User: The target is the bacterial ribonuclease VapC: MSVVLDTNALIWLLERNARIGTRAVEQIDEALRTSRVMISSASVWEVAILVAKNRVALTKSVDRWRIDALQLGIEEIPLDGEIAIESVALADLHPDPADRFIVATALKMRAVLVTSDARLLSWTGPLARIDARV
The starting design is a 76-residue minibinder: SDEGLPSGERLARRRRIRRYQDRINYWHWLKAWKRERAGPGNEAVEAEVARLLDDLLAEMRAALTPDEFAEAAKAL

Predicted starting complex, target first:
Amino acid sequence: MSVVLDTNALIWLLERNARIGTRAVEQIDEALRTSRVMISSASVWEVAILVAKNRVALTKSVDRWRIDALQLGIEEIPLDGEIAIESVALADLHPDPADRFIVATALKMRAVLVTSDARLLSWTGPLARIDARV
Amino acid sequence: SDEGLPSGERLARRRRIRRYQDRINYWHWLKAWKRERAGPGNEAVEAEVARLLDDLLAEMRAALTPDEFAEAAKAL
């Protein structure tokens, strides 16, 4: 089963943050071997903003950090117009644009979303989800 | 060596090598992650990470020529 990581799950993975759970890592490992592990370009944008606002400290530039993600076999999915339009149509999801782009990407790719965000985990929409903490 | 290959085959060769280099990079990551969680000297973790590498190398030998294997294995 292919997976999409949300922004926080991506940061936890690359930084080996203790908060990422063993079940989540097992699903990512399986997806890397048998299918696809993906992120949205919206997550790259979010990381760049968080670094610019000093809300996240990386040991390397955002550019190098992104290259390191790709070199683990993670694929970046660009935001195209189809994803942008579909992101607006996600009924009952909270309005955060990055989260909407990420969810729309996961739906388009028929992937499981790996997330720790309670609002994404409890969303009533037709999205397969894994809690990044477990 | 890929000097005599058509350009499409050269690209496919590079992508095949890159995929396995990425898999090896991920194996390094997974090894570090498992060691950090298990603490020092955990025999079960060491056996597991060694088995995962053995399985990956066997897959690479089945999928790659010897020259491609040698190039991908530089990521180890």
Where do they meet?

Reply: The binder's first helix lies against the target's helical residues L13, T22, V25, D29, L32, R33, Q71 and L72, and loop residues R16, A18, I20 and G73. All structures and effects here are computed, and none is confirmed by experiment.

User: Binder W29 packs against target L13, R16, V25 and L72 and hydrogen-bonds to the L13 backbone. What does W29V do?

Reply: The predicted effect is negative. Valine keeps only L72, and binder E36 loses target R16, though binder D22 and Y26 gain contacts. Valine is probably too small for this hydrophobic patch, and it lacks the ring NH donor. The starting design remains the template, the best so far.

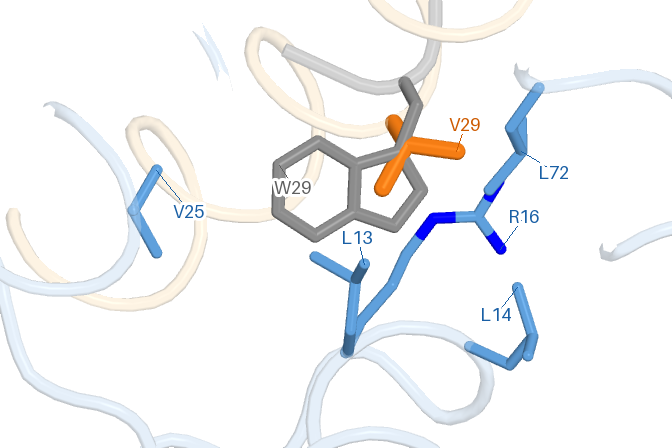
W29V near target L13, R16, V25 and L72, with the old side chain gray, the new orange and target residues blue. Throughout, dashed lines are the polar contacts of just the one model drawn; the description keeps to bonds found in a majority of the models.

User: Binder R37 hydrogen-bonds to the backbone of target A18 and I20. How does R37L fare?

Reply: This mutant is expected to be a far weaker binder. It has no reliable docked position, perhaps because leucine cannot donate side-chain hydrogen bonds to that loop.

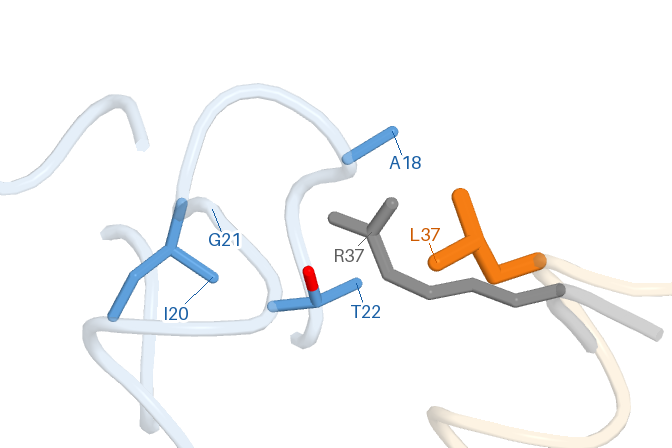
R37L beside target A18 and I20.

User: Binder E36 forms a salt bridge with target R16. What about E36Y?

Reply: The predicted effect is strongly negative. The binder cannot be placed with confidence, plausibly because tyrosine offers R16 no opposite charge.

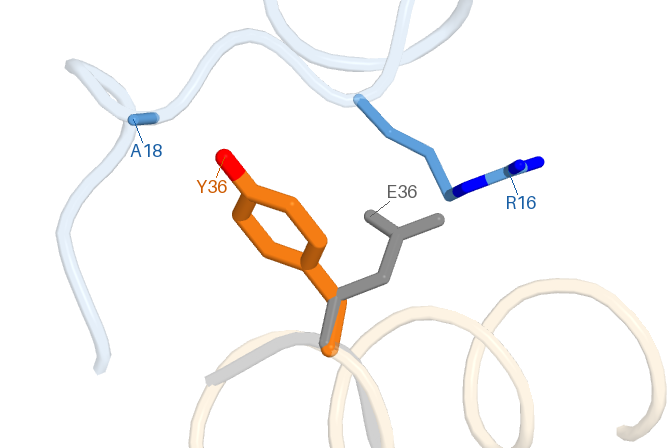
E36Y, overlaid on the template's pose, near target R16 and A18.

User: Binder D22 rests against target Q71 and G73. And D22H?

Reply: It is expected to be a stronger binder and becomes the template. Histidine keeps both contacts and adds target L72. Its ring may fit better, or shedding the negative charge may help.

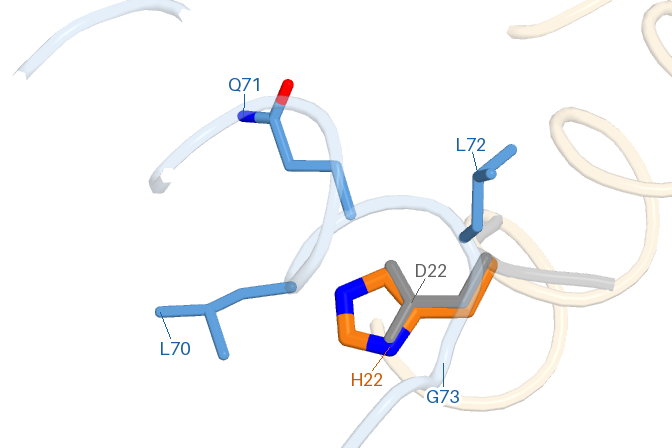
D22H beside target Q71, L72 and G73.

User: Binder N42, in a loop, has no lasting target contact. Does N42D matter?

Reply: The predicted effect is neutral. Aspartate makes no lasting contact either, so its charge probably sits too far away to matter.

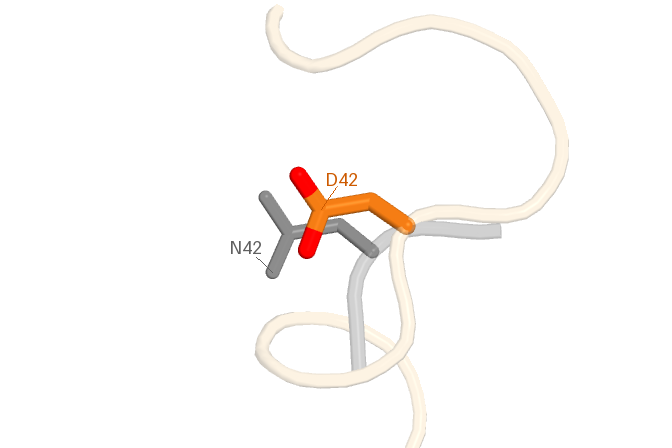
N42D, with no target residue close enough to draw.

User: Binder W33 now touches target R16, T22 and V25. What happens with W33L?

Reply: A weaker binder is expected. Leucine loses T22, and binder W29 loses target V25. A flat ring may support this cluster better than a branched chain.

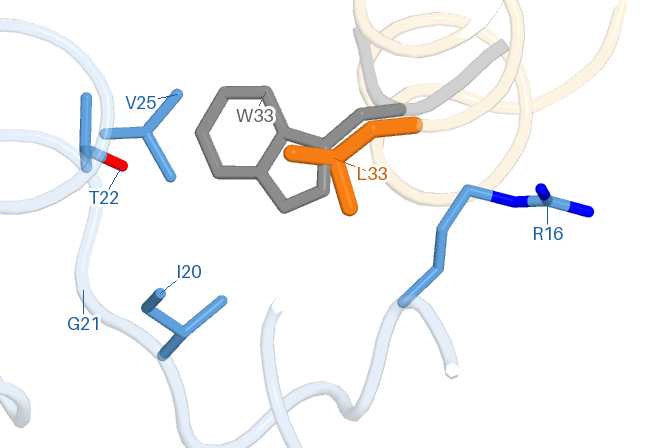
W33L near target R16, T22 and V25.

User: Back at binder E36, the partner of target R16, what does E36P do?

Reply: The predicted effect is large and negative. Proline has no stable target contact, although binder Y26 gains a hydrogen bond to the target's V25 backbone. Losing the salt bridge is a likely cause, and proline may also distort the helix.

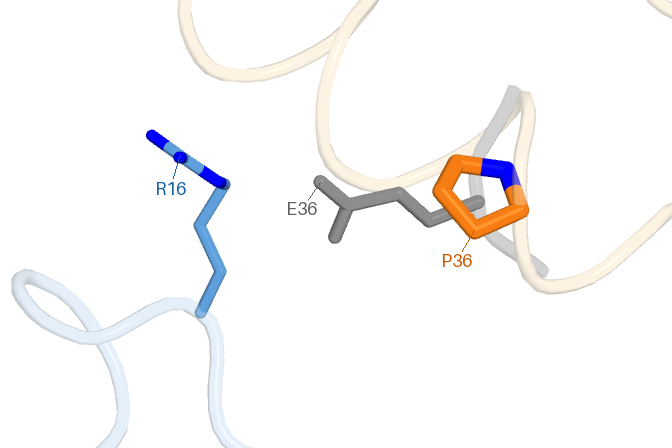
E36P beside target R16.

User: Binder L30 only grazes target V25 and D29. How about L30P?

Reply: It is expected to be a much weaker binder, and no dependable complex emerges. Proline lacks a backbone NH and probably disrupts the helix that carries the interface.

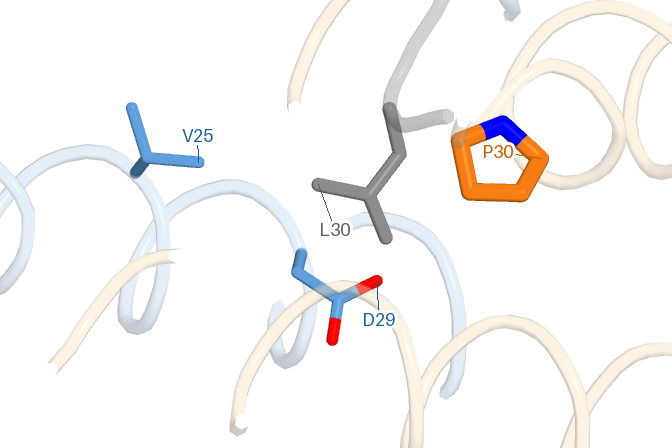
L30P, overlaid on the template's pose, near target V25 and D29.

User: Binder Y26 lies against target D29 and L32. What comes of Y26W?

Reply: The predicted effect is positive, and this mutant, carrying H22 and W26, becomes the template. Tryptophan keeps both contacts, adds target L13 and I28, and hydrogen-bonds to D29. The wider hydrophobic coverage and new bond apparently outweigh two losses: binder W33 leaves target R16, and binder R37 drops its bonds to the target loop.

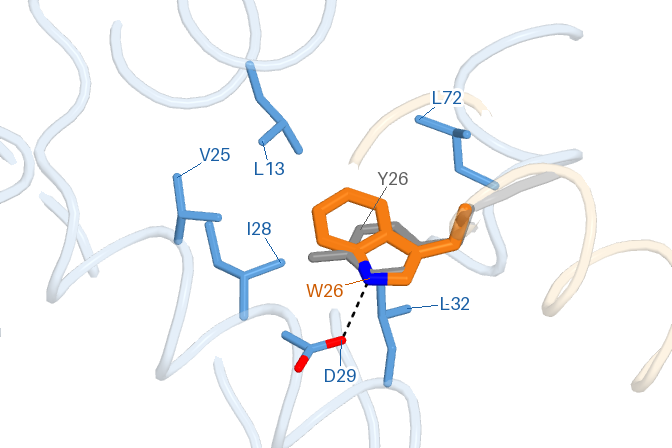
Y26W among target L13, I28, D29 and L32.

User: Binder N25 hydrogen-bonds to the target's Q71 backbone and touches L72. What about N25Q?

Reply: Predicted binding is about the same. The longer amide keeps L72 but loses the bond, which suggests that bond contributes little.

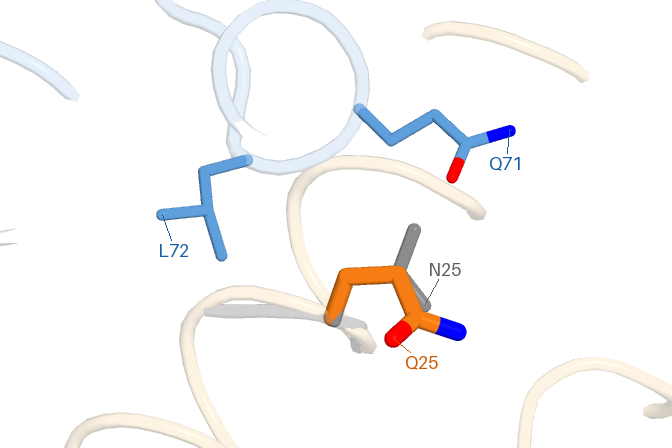
N25Q beside target Q71 and L72.

User: Binder H22 contacts target Q71, L72 and G73. And H22K?

Reply: The predicted effect is negligible, so histidine stays. Lysine touches only Q71 and G73, as aspartate did, so the L72 contact seems unlikely to explain histidine's earlier gain.

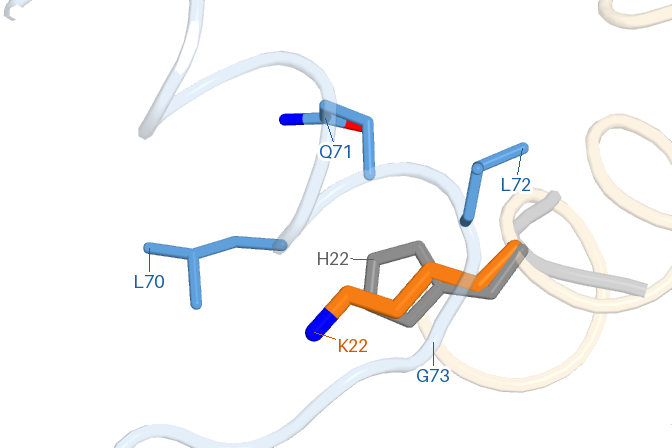
H22K near target Q71, L72 and G73.

User: Binder R19 just brushes target R33. Does R19H change anything?

Reply: No real change is predicted. Histidine makes no persistent contact, but there was apparently little to lose.

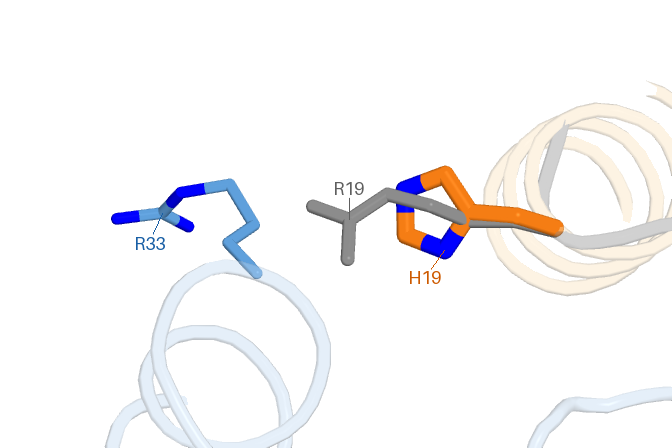
R19H near target R33.

User: In this template, binder W33 packs against target T22 and V25. How does W33H fare?

Reply: It is expected to be an equally good binder. Histidine keeps only V25, while binder R37 regains its bonds to target A18 and I20. Those bonds or the flat ring may compensate for losing T22, though leucine was tried on a different template, which blurs the comparison.

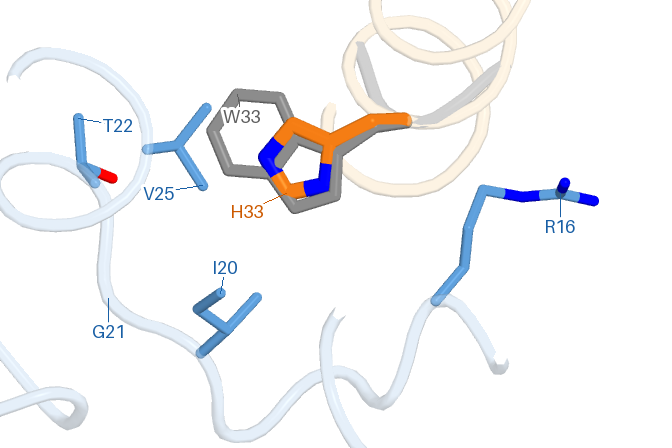
W33H near target I20, T22 and V25.

User: Binder N25 still has its bond to target Q71 and its contact with L72. What does N25H do?

Reply: The predicted effect is neutral. Histidine lies against both residues without the hydrogen bond, so simple packing seems sufficient.

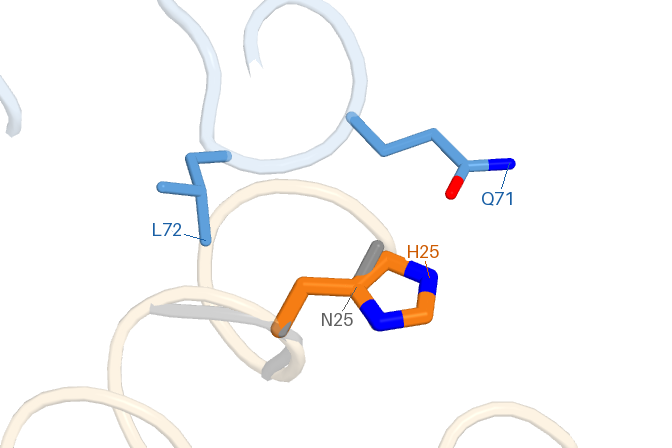
N25H beside target Q71 and L72.

User: And N25T, against the same target pair?

Reply: Predicted binding holds steady. Threonine also touches both without the bond, suggesting that side-chain size is flexible here.

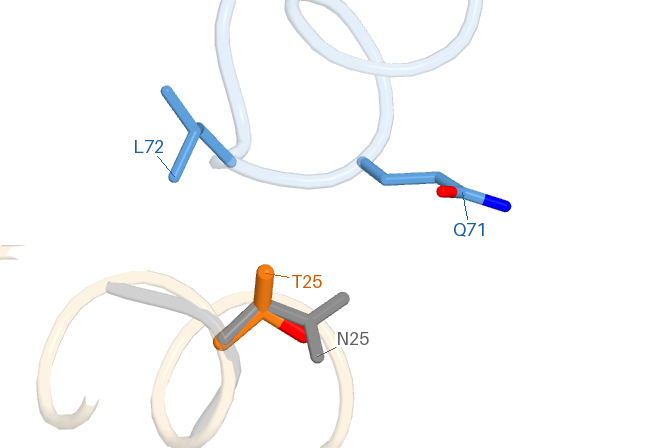
N25T beside target Q71 and L72.

User: What about H22N, where the binder's histidine meets target Q71, L72 and G73?

Reply: Neither a stronger nor a weaker binder is expected. Asparagine loses L72. It resembles aspartate in shape yet performs like histidine, so removing the negative charge may be what helped, although the template has since changed.

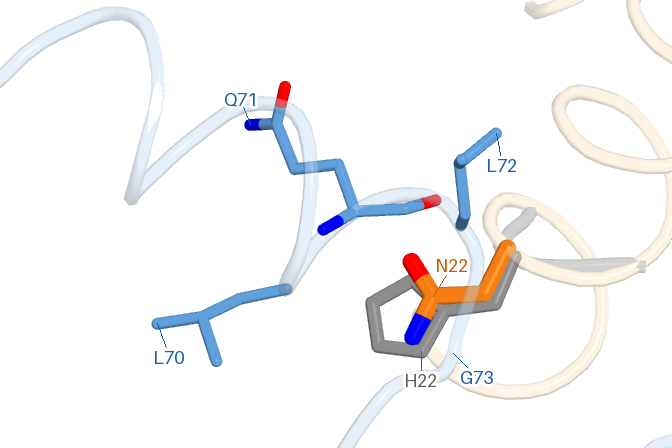
H22N near target Q71, L72 and G73.

User: Binder A32 touches target R16. What follows from A32Q?

Reply: The predicted effect is negligible. Glutamine touches the same residue and nothing more, so its extra length apparently adds nothing.

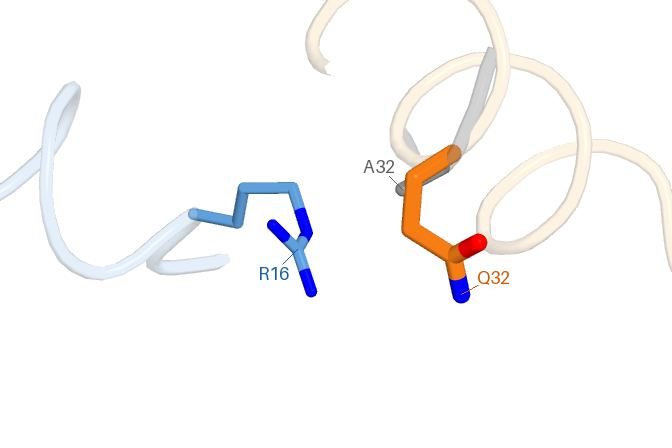
A32Q beside target R16.

User: Binder L30 makes only glancing contact with target V25 and D29. How does L30N do?

Reply: A comparable binder is expected. Asparagine skims the same residues, and binder R37 regains its bond to target A18. This supports the idea that proline's cost came from the backbone rather than from losing leucine.

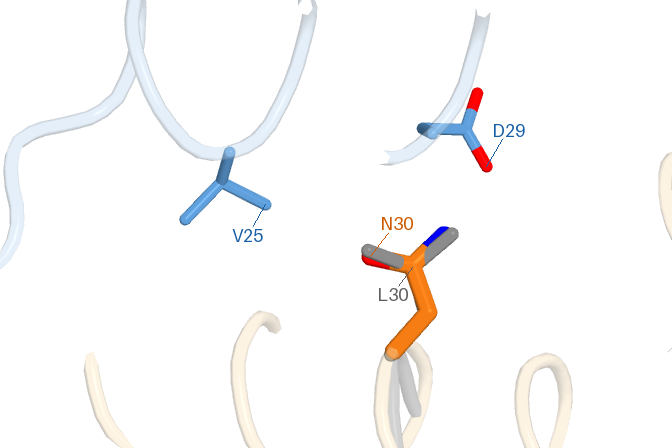
L30N near target V25 and D29.

User: And R19Q, where the binder's arginine grazes target R33?

Reply: The predicted effect is again neutral. Glutamine has no lasting contact, consistent with a position on the fringe of the site.

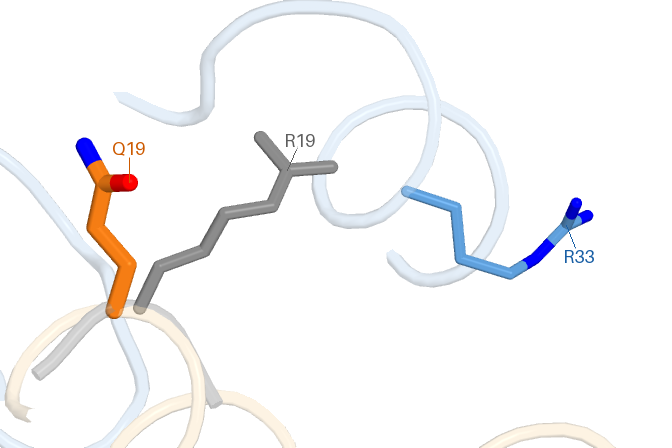
R19Q near target R33.

User: Which design comes out best?

Reply: The template carrying D22H and Y26W is expected to be a far stronger binder than the starting design, and its interface is predicted with confidence.
Its sequence is: SDEGLPSGERLARRRRIRRYQHRINWWHWLKAWKRERAGPGNEAVEAEVARLLDDLLAEMRAALTPDEFAEAAKAL

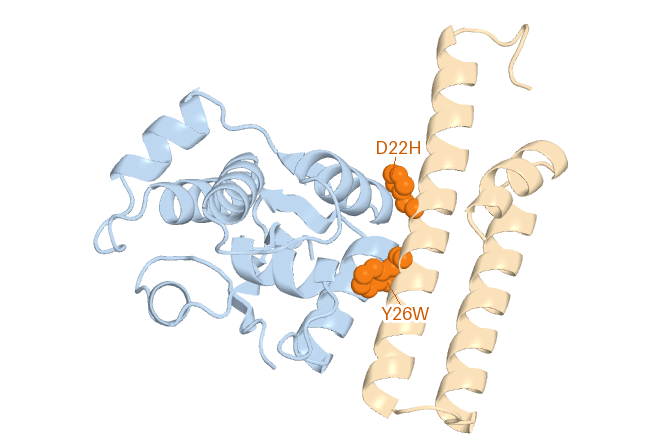
The final complex, with the target pale blue, the binder pale orange and the replaced side chains as orange spheres.

User: What does this target want from a binder?

Reply: The predictions favor an unbroken helix with large aromatic side chains at binder positions 26 and 29. Tryptophans there cover the target's hydrophobic L13, V25, I28, L32 and L72, and hydrogen-bond to target D29 and the L13 backbone. They also favor glutamate at binder position 36, paired with target R16.

Binder position 22 does well with histidine, lysine or asparagine, and position 33 with tryptophan or histidine. Arginine is the safer choice at 37, although its loop bonds come and go. Binder positions 19, 25, 32 and 42 tolerate the replacements tried, and 30 accepts asparagine.

On the binder, the predictions argue against aspartate at 22, valine at 29, leucine at 33 or 37, tyrosine at 36, and proline within the contact helix.